Fitting a minibinder to amidophosphoribosyltransferase

A tryptophan on a short helix near the amino terminus is the landmark of this site on amidophosphoribosyltransferase from Rhodobacterales. The binder is a helical protein of 72 residues. Every structure and change in binding described here comes from computational prediction, and none from a laboratory measurement.

Target: MQTLAKLIYPAQCLTCDEMIEVARGLCPKCWSHTPFIVDPPCDACGRPLIGEAQEGDLCDDCRANPRLWDRGRAAMLYAENGRSMVLKFKHGDRTDLARSAGAWLAQAATPLVCEDTLVAPVPLHWLRVLQRRYNQSALLAAQVSKLHGLDYCPDLLRRPVATRKLDGMTADQRHETVSGAIKVTPKRAKRIAGRHVLLIDDVMTTGATLTQCARVCLEAGASHISIAVLARVAREV

Starting binder: QGYEHFSPELQALYRRQMRSLRRYFLISGLSEETVDEVMESVSRAVGARDYENKEQLQQAFVKQYERFVDLL

Modelled complex:
């Protein structure tokens, strides 16, 4: 079955489109340039640690500036093919990447999950909501929840959308664009109380967005927060 | 195993690529038993040679990935 499908619909490398034998995989060159995080990670932000690291260790930044969430993991560094993959996923409308990237993220997130974990994506930036774009973090979160058999809430969090130019035309009235502050979706708030919430995003730089998500979940009564991202932006130490 | 003679920089790359390759085959669906056999073969093949720089060692791992990727 798989062999016949390859003859009719040849598989392509997820990132460079070279023909390959493995469906939804990477060609040798792209694999070699994908910086999967396989070293012991910082237990808070997921960046790889240098030297002799133990489970639970933190990088210098997370030690000096404790995160609002409890634990974190990342599948890869935001570099080389990891960067290319995120950009294709984020801007190239490559929703087909979600299955493979989600599997890599699910594997990285294994130490974070428990039976009662509620999986939720970081919501789209408000500008992308206006453009009616899909949420890459929701696609990743769906795969993580599926592969771990976890409760999933794709609309747990939201960013309010500006009403500018949508309803003020006749009166020539305009509403100021509301900041993209992250909020819990009101009808979903009860799902957070007492729960471990696993927040999923495609890329983490400083963690500012994840901090906002964690804050509103904690305010809604989450017992603790974990984060998992496909790619972590980190400078080499 | 046979990589202790590598420079410290190459030893670090070797260990990282061994872990990366193993993890990738596991999450791609190979059994632990099959992955153990593959990685033992990779270890012998890569450790049997000398490398001048990171690029040469990386190319050796690319060849090992290509050698076994059809098992997926």
């Amino acid at each position: 079955m798989q062999t016949l499908a390859k003859l009719i619909y040849p598989a392509q490398c997820l990132t460079c489109d070279e023909m390959i034998e493995v469906a939804r995989g990477l060609c040798p060159k792209c694999w070699s340039h994908t910086p999967f995080i396989v070293d012991p990670p910082c237990d808070a932000c997921g960046r790889p640690l240098i030297g002799e690291a133990q489970e639970g260790d933190l990088c210098d930044d997370c030690r000096a500036n404790p995160r609002l969430w409890d634990r974190g993991r990342a599948a890869m560094l935001y570099a080389e093919n990891g960067r290319s993959m995120v950009l294709k996923f984020k801007h190239g409308d490559r929703t087909d990447l979600a299955r493979s990237a989600g599997a890599w993220l699910a594997q990285a997130a294994t130490p974070l999950v428990c039976e009662d974990t509620l999986v939720a994506p970081v919501p789209l930036h408000w500008l992308r909501v206006l453009q009616r774009r899909y949420n890459q973090s929701a696609l990743l979160a769906a795969q993580v929840s599926k592969l771990h058999g976890l409760d999933y809430c794709p609309d747990l969090l939201r960013r309010p959308v500006a009403t500018r130019k949508l309803d003020g035309m006749t009166a020539d009235q305009r509403h100021e664009t509301v900041s993209g502050a992250i909020k819990v979706t009101p009808k979903r708030a009860k799902r957070i109380a007492g729960r471990h919430v696993l927040l999923i995003d495609d890329v983490m730089t400083t963690g500012a967005t994840l901090t906002q998500c964690a804050r509103v979940c904690l305010e809604a009564g989450a017992s603790h927060i974990s984060i998992a991202v496909l790619a972590r932006v980190a400078r080499e130490v | 195993q046979g990589y202790e003679h590598f420079s410290p920089e190459l030893q670090a790359l070797y260990r990282r690529q061994m872990r990366s390759l193993r993890r990738y085959f596991l999450i791609s669906g190979l059994s632990e038993e099959t992955v153990d056999e593959v990685m033992e073969s990779v270890s012998r093949a890569v450790g049997a040679r000398d490398y001048e720089n990171k690029e040469q060692l990386q190319q050796a791992f690319v060849k090992q990935y290509e050698r076994f990727v059809d098992l997926l």

That tryptophan is the target's Trp31. In the starting model, the binder surrounds it with Leu21 and Tyr24 from helix 1 and Phe61 and Tyr65 from helix 3. Helix 1 also reaches the target's Phe36, Val38, Trp104 and Gln107, and its Arg16 and Arg19 form salt bridges with target Asp39. Helix 3 runs past the target's Pro28 and Ser32. Each variant is made from, and compared with, the best design so far, which I call the incumbent.

With Q58H, F61Y, V69L and L72Y together, predicted binding goes down. In the incumbent, binder Gln58 hydrogen-bonds to the backbone of target Ser32, Phe61 rests against Trp31, and Val69 and the terminal Leu72 lie by Val22, the former only marginally. The variant cannot be placed reliably on the target, so there are no new contacts to read and no single edit to blame.

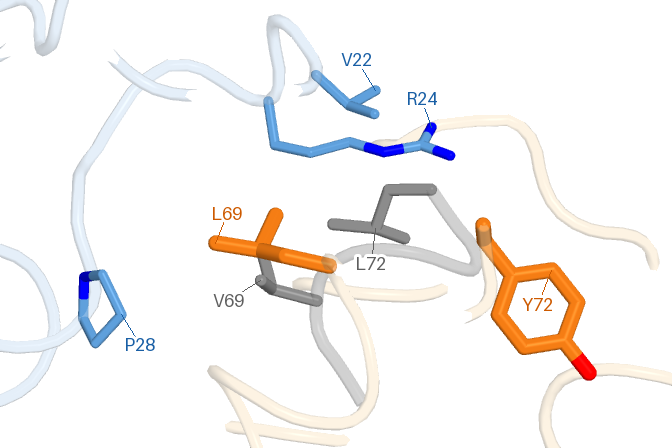
V69L and L72Y near target Val22, Arg24 and Pro28, with old side chains in gray, new ones in orange and target residues in blue. Each close-up shows one of several predicted models, with close polar atoms joined by dashes; the text goes by what most predictions agree on, which may be fewer bonds.

The combination of Q58R, V62D, E66M and L72F seems to hurt binding in the prediction. Binder Val62 and Glu66 both lie against target Pro28 beforehand, and afterwards the placement is again uncertain. An aspartate pressed against a proline ring would give up water without gaining a charged partner, which makes V62D a suspect, though only one among several. The starting design remains the incumbent.

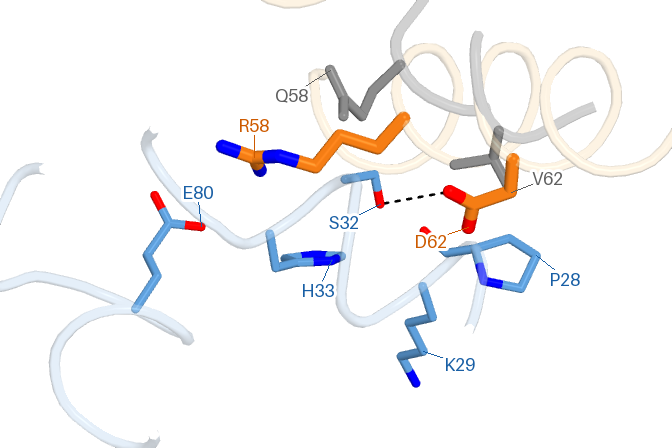
V62D and Q58R with target Pro28, Lys29, Ser32 and His33.

With I27S, the binder is predicted to hold the target more firmly. The serine, on helix 1, touches target Trp104 and Gln107 just as the isoleucine does, while binder Gln58 loosens its contact with Ser32. The contacts do not explain the gain, although a small polar side chain may sit more comfortably beside the glutamine. I27S is carried forward.

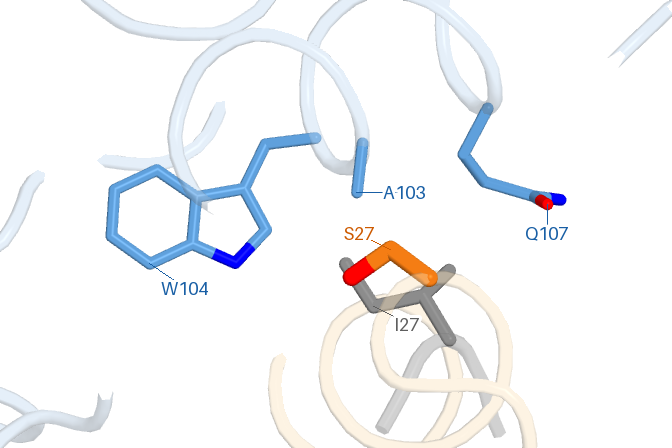
I27S with target Ala103, Trp104 and Gln107.

The F61S variant's computed affinity is roughly maintained. Removing the ring from helix 3 leaves only a glancing contact with target Trp31, while binder Tyr24 picks up a contact with target Leu26. I infer that this ring contributes less than its size suggests, perhaps because other side chains still cover the tryptophan. The incumbent keeps Phe61.

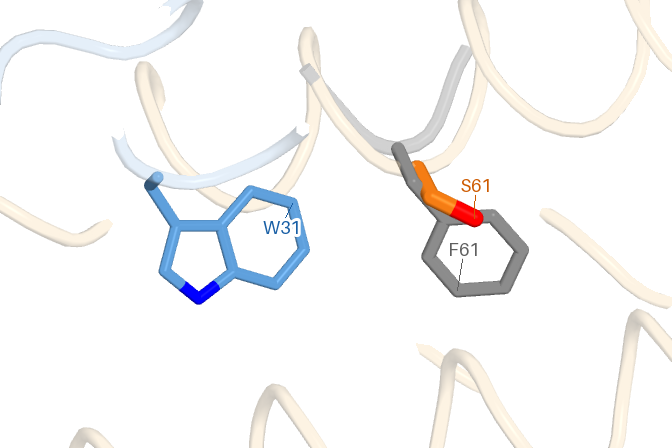
F61S with target Trp31.

Q58E appears to have little effect on modelled binding. By now the binder's glutamine only grazes target Ser32, and the glutamate makes no consistent contact at all. There seems to be little to lose at this spot, and the new charge finds no partner. The edit is not kept.

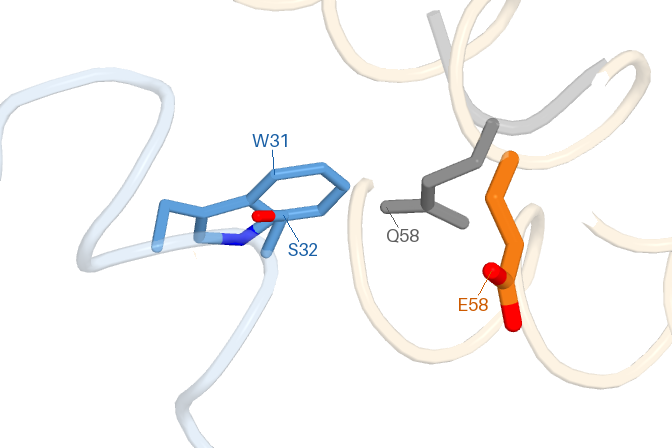
Q58E with target Trp31 and Ser32.

When Q17Y is made, predicted binding stays put. On helix 1, the tyrosine settles against target Trp31, which the glutamine only brushes, and binder Tyr24 again reaches target Leu26. An added aromatic contact evidently need not be an improvement, and the incumbent is unchanged.

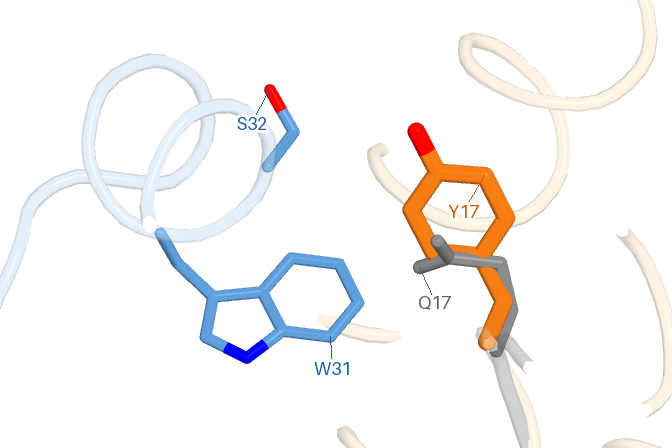
Q17Y with target Trp31 and Ser32.

R23F seems to help predicted binding a great deal. The arginine, on helix 1, lies along target Val38 and Gln107 and donates a hydrogen bond to the backbone of Ile37. The phenylalanine gives up that bond, keeps the other contacts and extends them to Phe36, Trp104 and Ala108, while binder Tyr24 gains target Leu26. This is a largely hydrophobic pocket, and the likely explanation is that a flat, nonpolar ring fills it better than a flexible, charged chain. The variant becomes the incumbent.

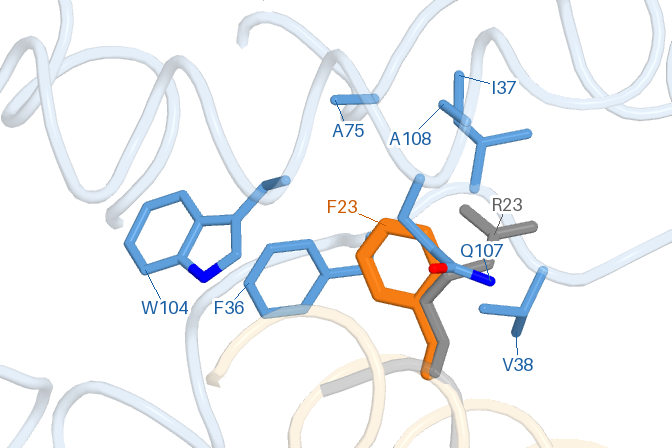
R23F with target Phe36, Ile37, Val38, Trp104, Gln107 and Ala108.

With L21P, the binder is expected to hold the target far less firmly. The leucine rests against target Trp31, whereas the proline variant has no dependable binding position. Proline lacks the amide hydrogen that a helix needs, so besides removing the leucine it probably distorts helix 1, right beside Phe23 and Tyr24. Leu21 stays.

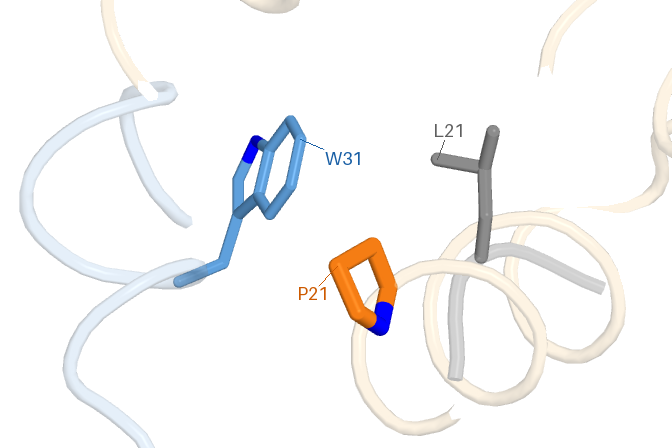
L21P with target Trp31.

The Y65F variant's predicted affinity is about the same as the incumbent's. Without its hydroxyl, this helix 3 residue loses a hydrogen bond to the backbone of target Leu26, but the ring still lies against Pro28 and Trp31. Binder Gln58 also recovers its hydrogen bond and contact with Ser32. The hydroxyl looks dispensable, but the edit offers no advantage alone and is set aside.

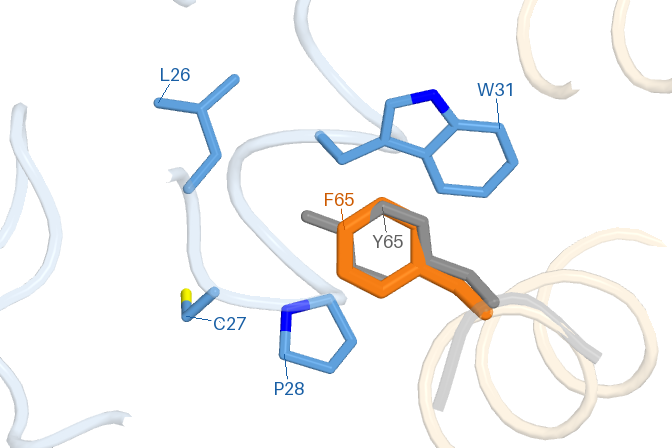
Y65F with target Leu26, Cys27, Pro28 and Trp31.

Taken together, S7P, Q17M, Y65F and V69A appear to improve modelled binding. Binder position 7 is in a loop and makes no steady contact before or after. Met17 lies against target Trp31 and Ser32, going beyond the glutamine's light touch, while Phe65 keeps its ring contacts without the hydrogen bond and Ala69 largely withdraws from Val22. Elsewhere, binder Ser20 gains a hydrogen bond to Trp31 and Gln58 re-engages Ser32. A closer fit around the tryptophan is a plausible cause, but only Y65F has been tried alone, with no clear effect, so the credit belongs to the set. All four edits are carried forward.

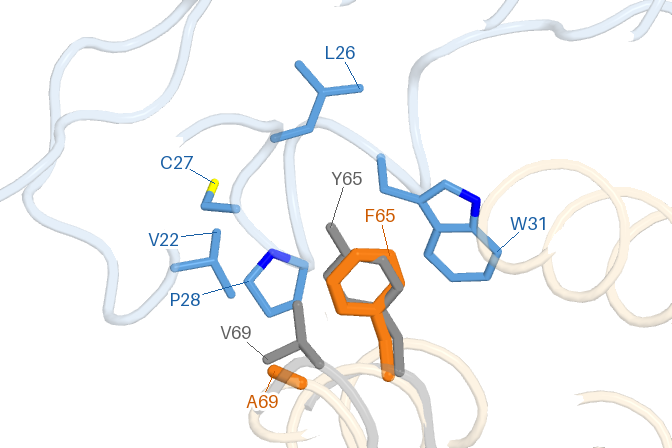
Y65F and V69A with target Val22, Leu26, Pro28 and Trp31.

With L21F, Y24R, L26W and S27T, all on helix 1, predicted binding falls steeply, and the variant has no convincing placement. In the incumbent, binder Tyr24 hydrogen-bonds to the backbone of target Leu26 and nestles among that residue, Trp31, Phe36 and Trp104. Putting a charge there looks costly. However, the variant also adds bulk at binder Leu21, beside Trp31, and at binder Leu26 and Ser27, near Gln107, so the cause remains open. None of these edits is kept.

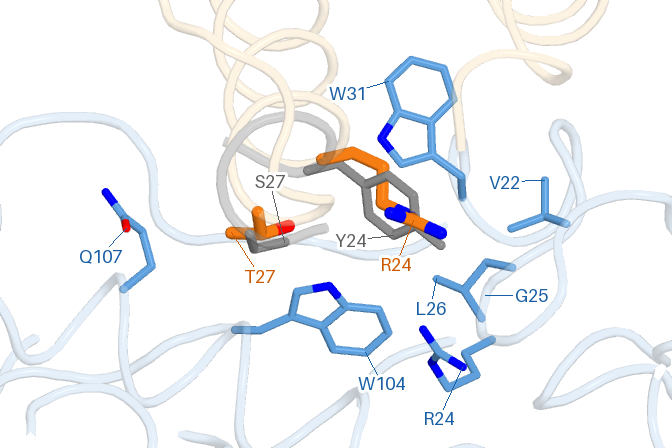
Y24R and S27T with target Val22, Leu26, Trp31, Trp104 and Gln107.

L26D seems not to matter for computed binding. At this binder position, leucine and aspartate alike only skim target Gln107, although neighbouring Ser27 gains a hydrogen bond to Trp104. Tolerance of such different chemistry suggests a position on the rim of the interface. The incumbent stands.

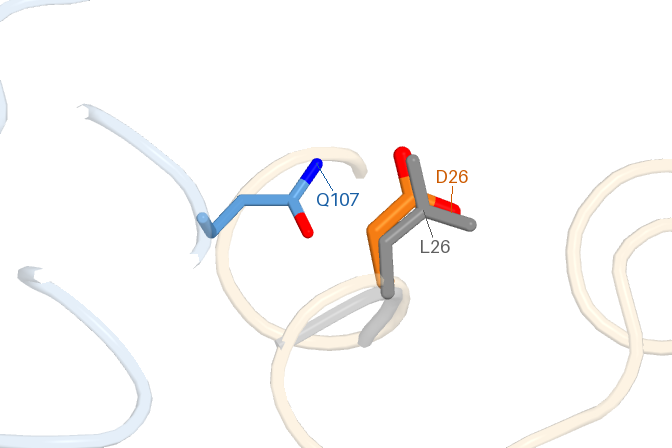
Binder edit L26D with target Gln107.

With M17I, S27H, Q58L and A69M, the modelled grip on the target is much weaker. Several contacts are new: binder His27 hydrogen-bonds to target Gln107, Met69 reaches Ile20 and Pro28, Arg19 bonds to the backbone of Val38, and Ser20 touches that valine. Against this, Ile17 no longer reaches Ser32, Leu58 cannot make the glutamine's hydrogen bond, Ser20 loses its bond to Trp31, and Phe23 slips away from Ala108. The larger side chains at 27 and 69 may shift the binder out of its seat, though no edit is isolated. The variant is dropped.

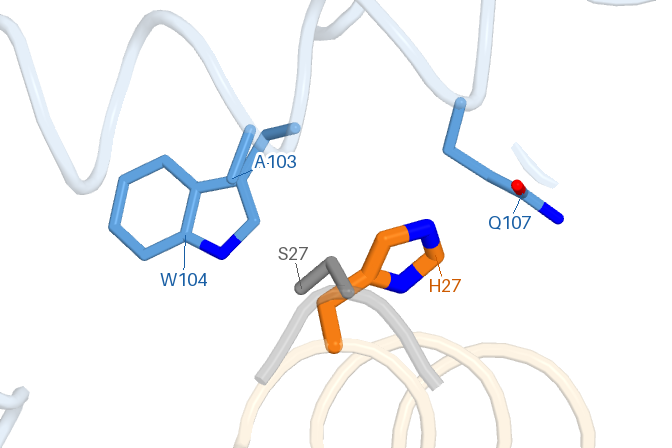
S27H with target Ala103, Trp104 and Gln107.

For the variant with R19Q, S20A, S27N and V62D, predicted affinity decreases sharply, and where it would sit is unclear. Glutamine cannot preserve binder Arg19's salt bridge to target Asp39, and alanine cannot preserve Ser20's hydrogen bond to Trp31. Asparagine also enlarges the residue facing Trp104 and Gln107, and aspartate again replaces the valine against Pro28. Both variants containing V62D fare badly, which is suggestive, but each carries other edits. The incumbent is retained.

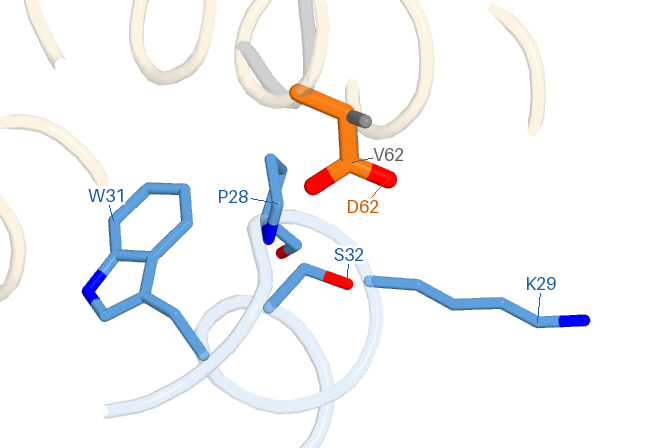
V62D, with the variant laid onto the incumbent's pose, beside target Pro28, Lys29, Trp31 and Ser32.

F23N appears to impair binding in the model. The asparagine touches target Gln107 and hydrogen-bonds to it through the binder's backbone, but the ring's contacts with Phe36, Val38, Trp104 and Ala108 are gone. Binder Ser27 trades its close fit against Trp104 and Gln107 for a hydrogen bond to the tryptophan. As with arginine, polar bonds seem a poor substitute for filling this pocket, and Phe23 stays.

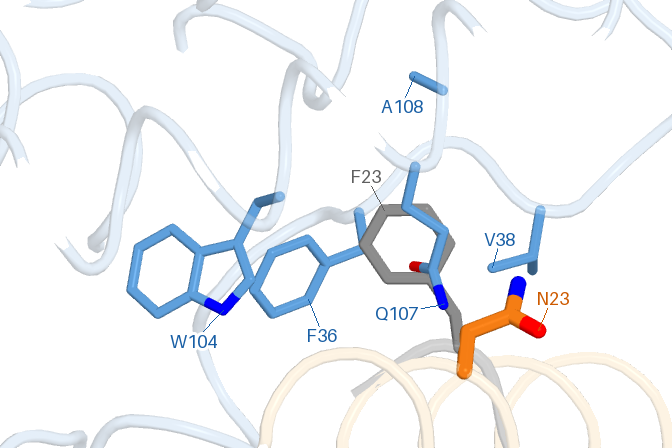
F23N with target Phe36, Val38, Trp104, Gln107 and Ala108.

The best design overall therefore carries S7P, Q17M, R23F, I27S, Y65F and V69A. It is predicted to bind far better than the starting design, and its interface is modelled with confidence.

Final binder: QGYEHFPPELQALYRRMMRSLRFYFLSSGLSEETVDEVMESVSRAVGARDYENKEQLQQAFVKQFERFADLL

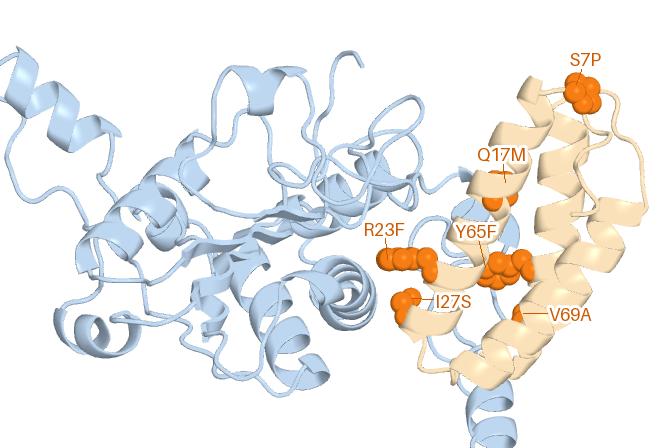
The final complex, with the target in pale blue, the binder in pale orange and the side chains that differ from the start as orange spheres.

What the predictions favor most clearly is a nonpolar ring at binder position 23, in the pocket formed by target Phe36, Val38, Trp104, Gln107 and Ala108, with a small serine nearby at 27. Around target Trp31, the favored arrangement has binder Met17, Ser20, Leu21 and Tyr24, with an aromatic ring at 65 that needs no hydroxyl. Val62 against target Pro28 and Arg19 paired with target Asp39 are worth keeping, although, like Ser20 and Tyr24, they are only ever changed in groups. Binder positions 26, 58 and 61 tolerate the single edits tried. The predictions argue against proline at 21 within helix 1, against polar or charged side chains at 23 and, more tentatively, against charge at 24 or 62 and extra bulk at 27 or 69.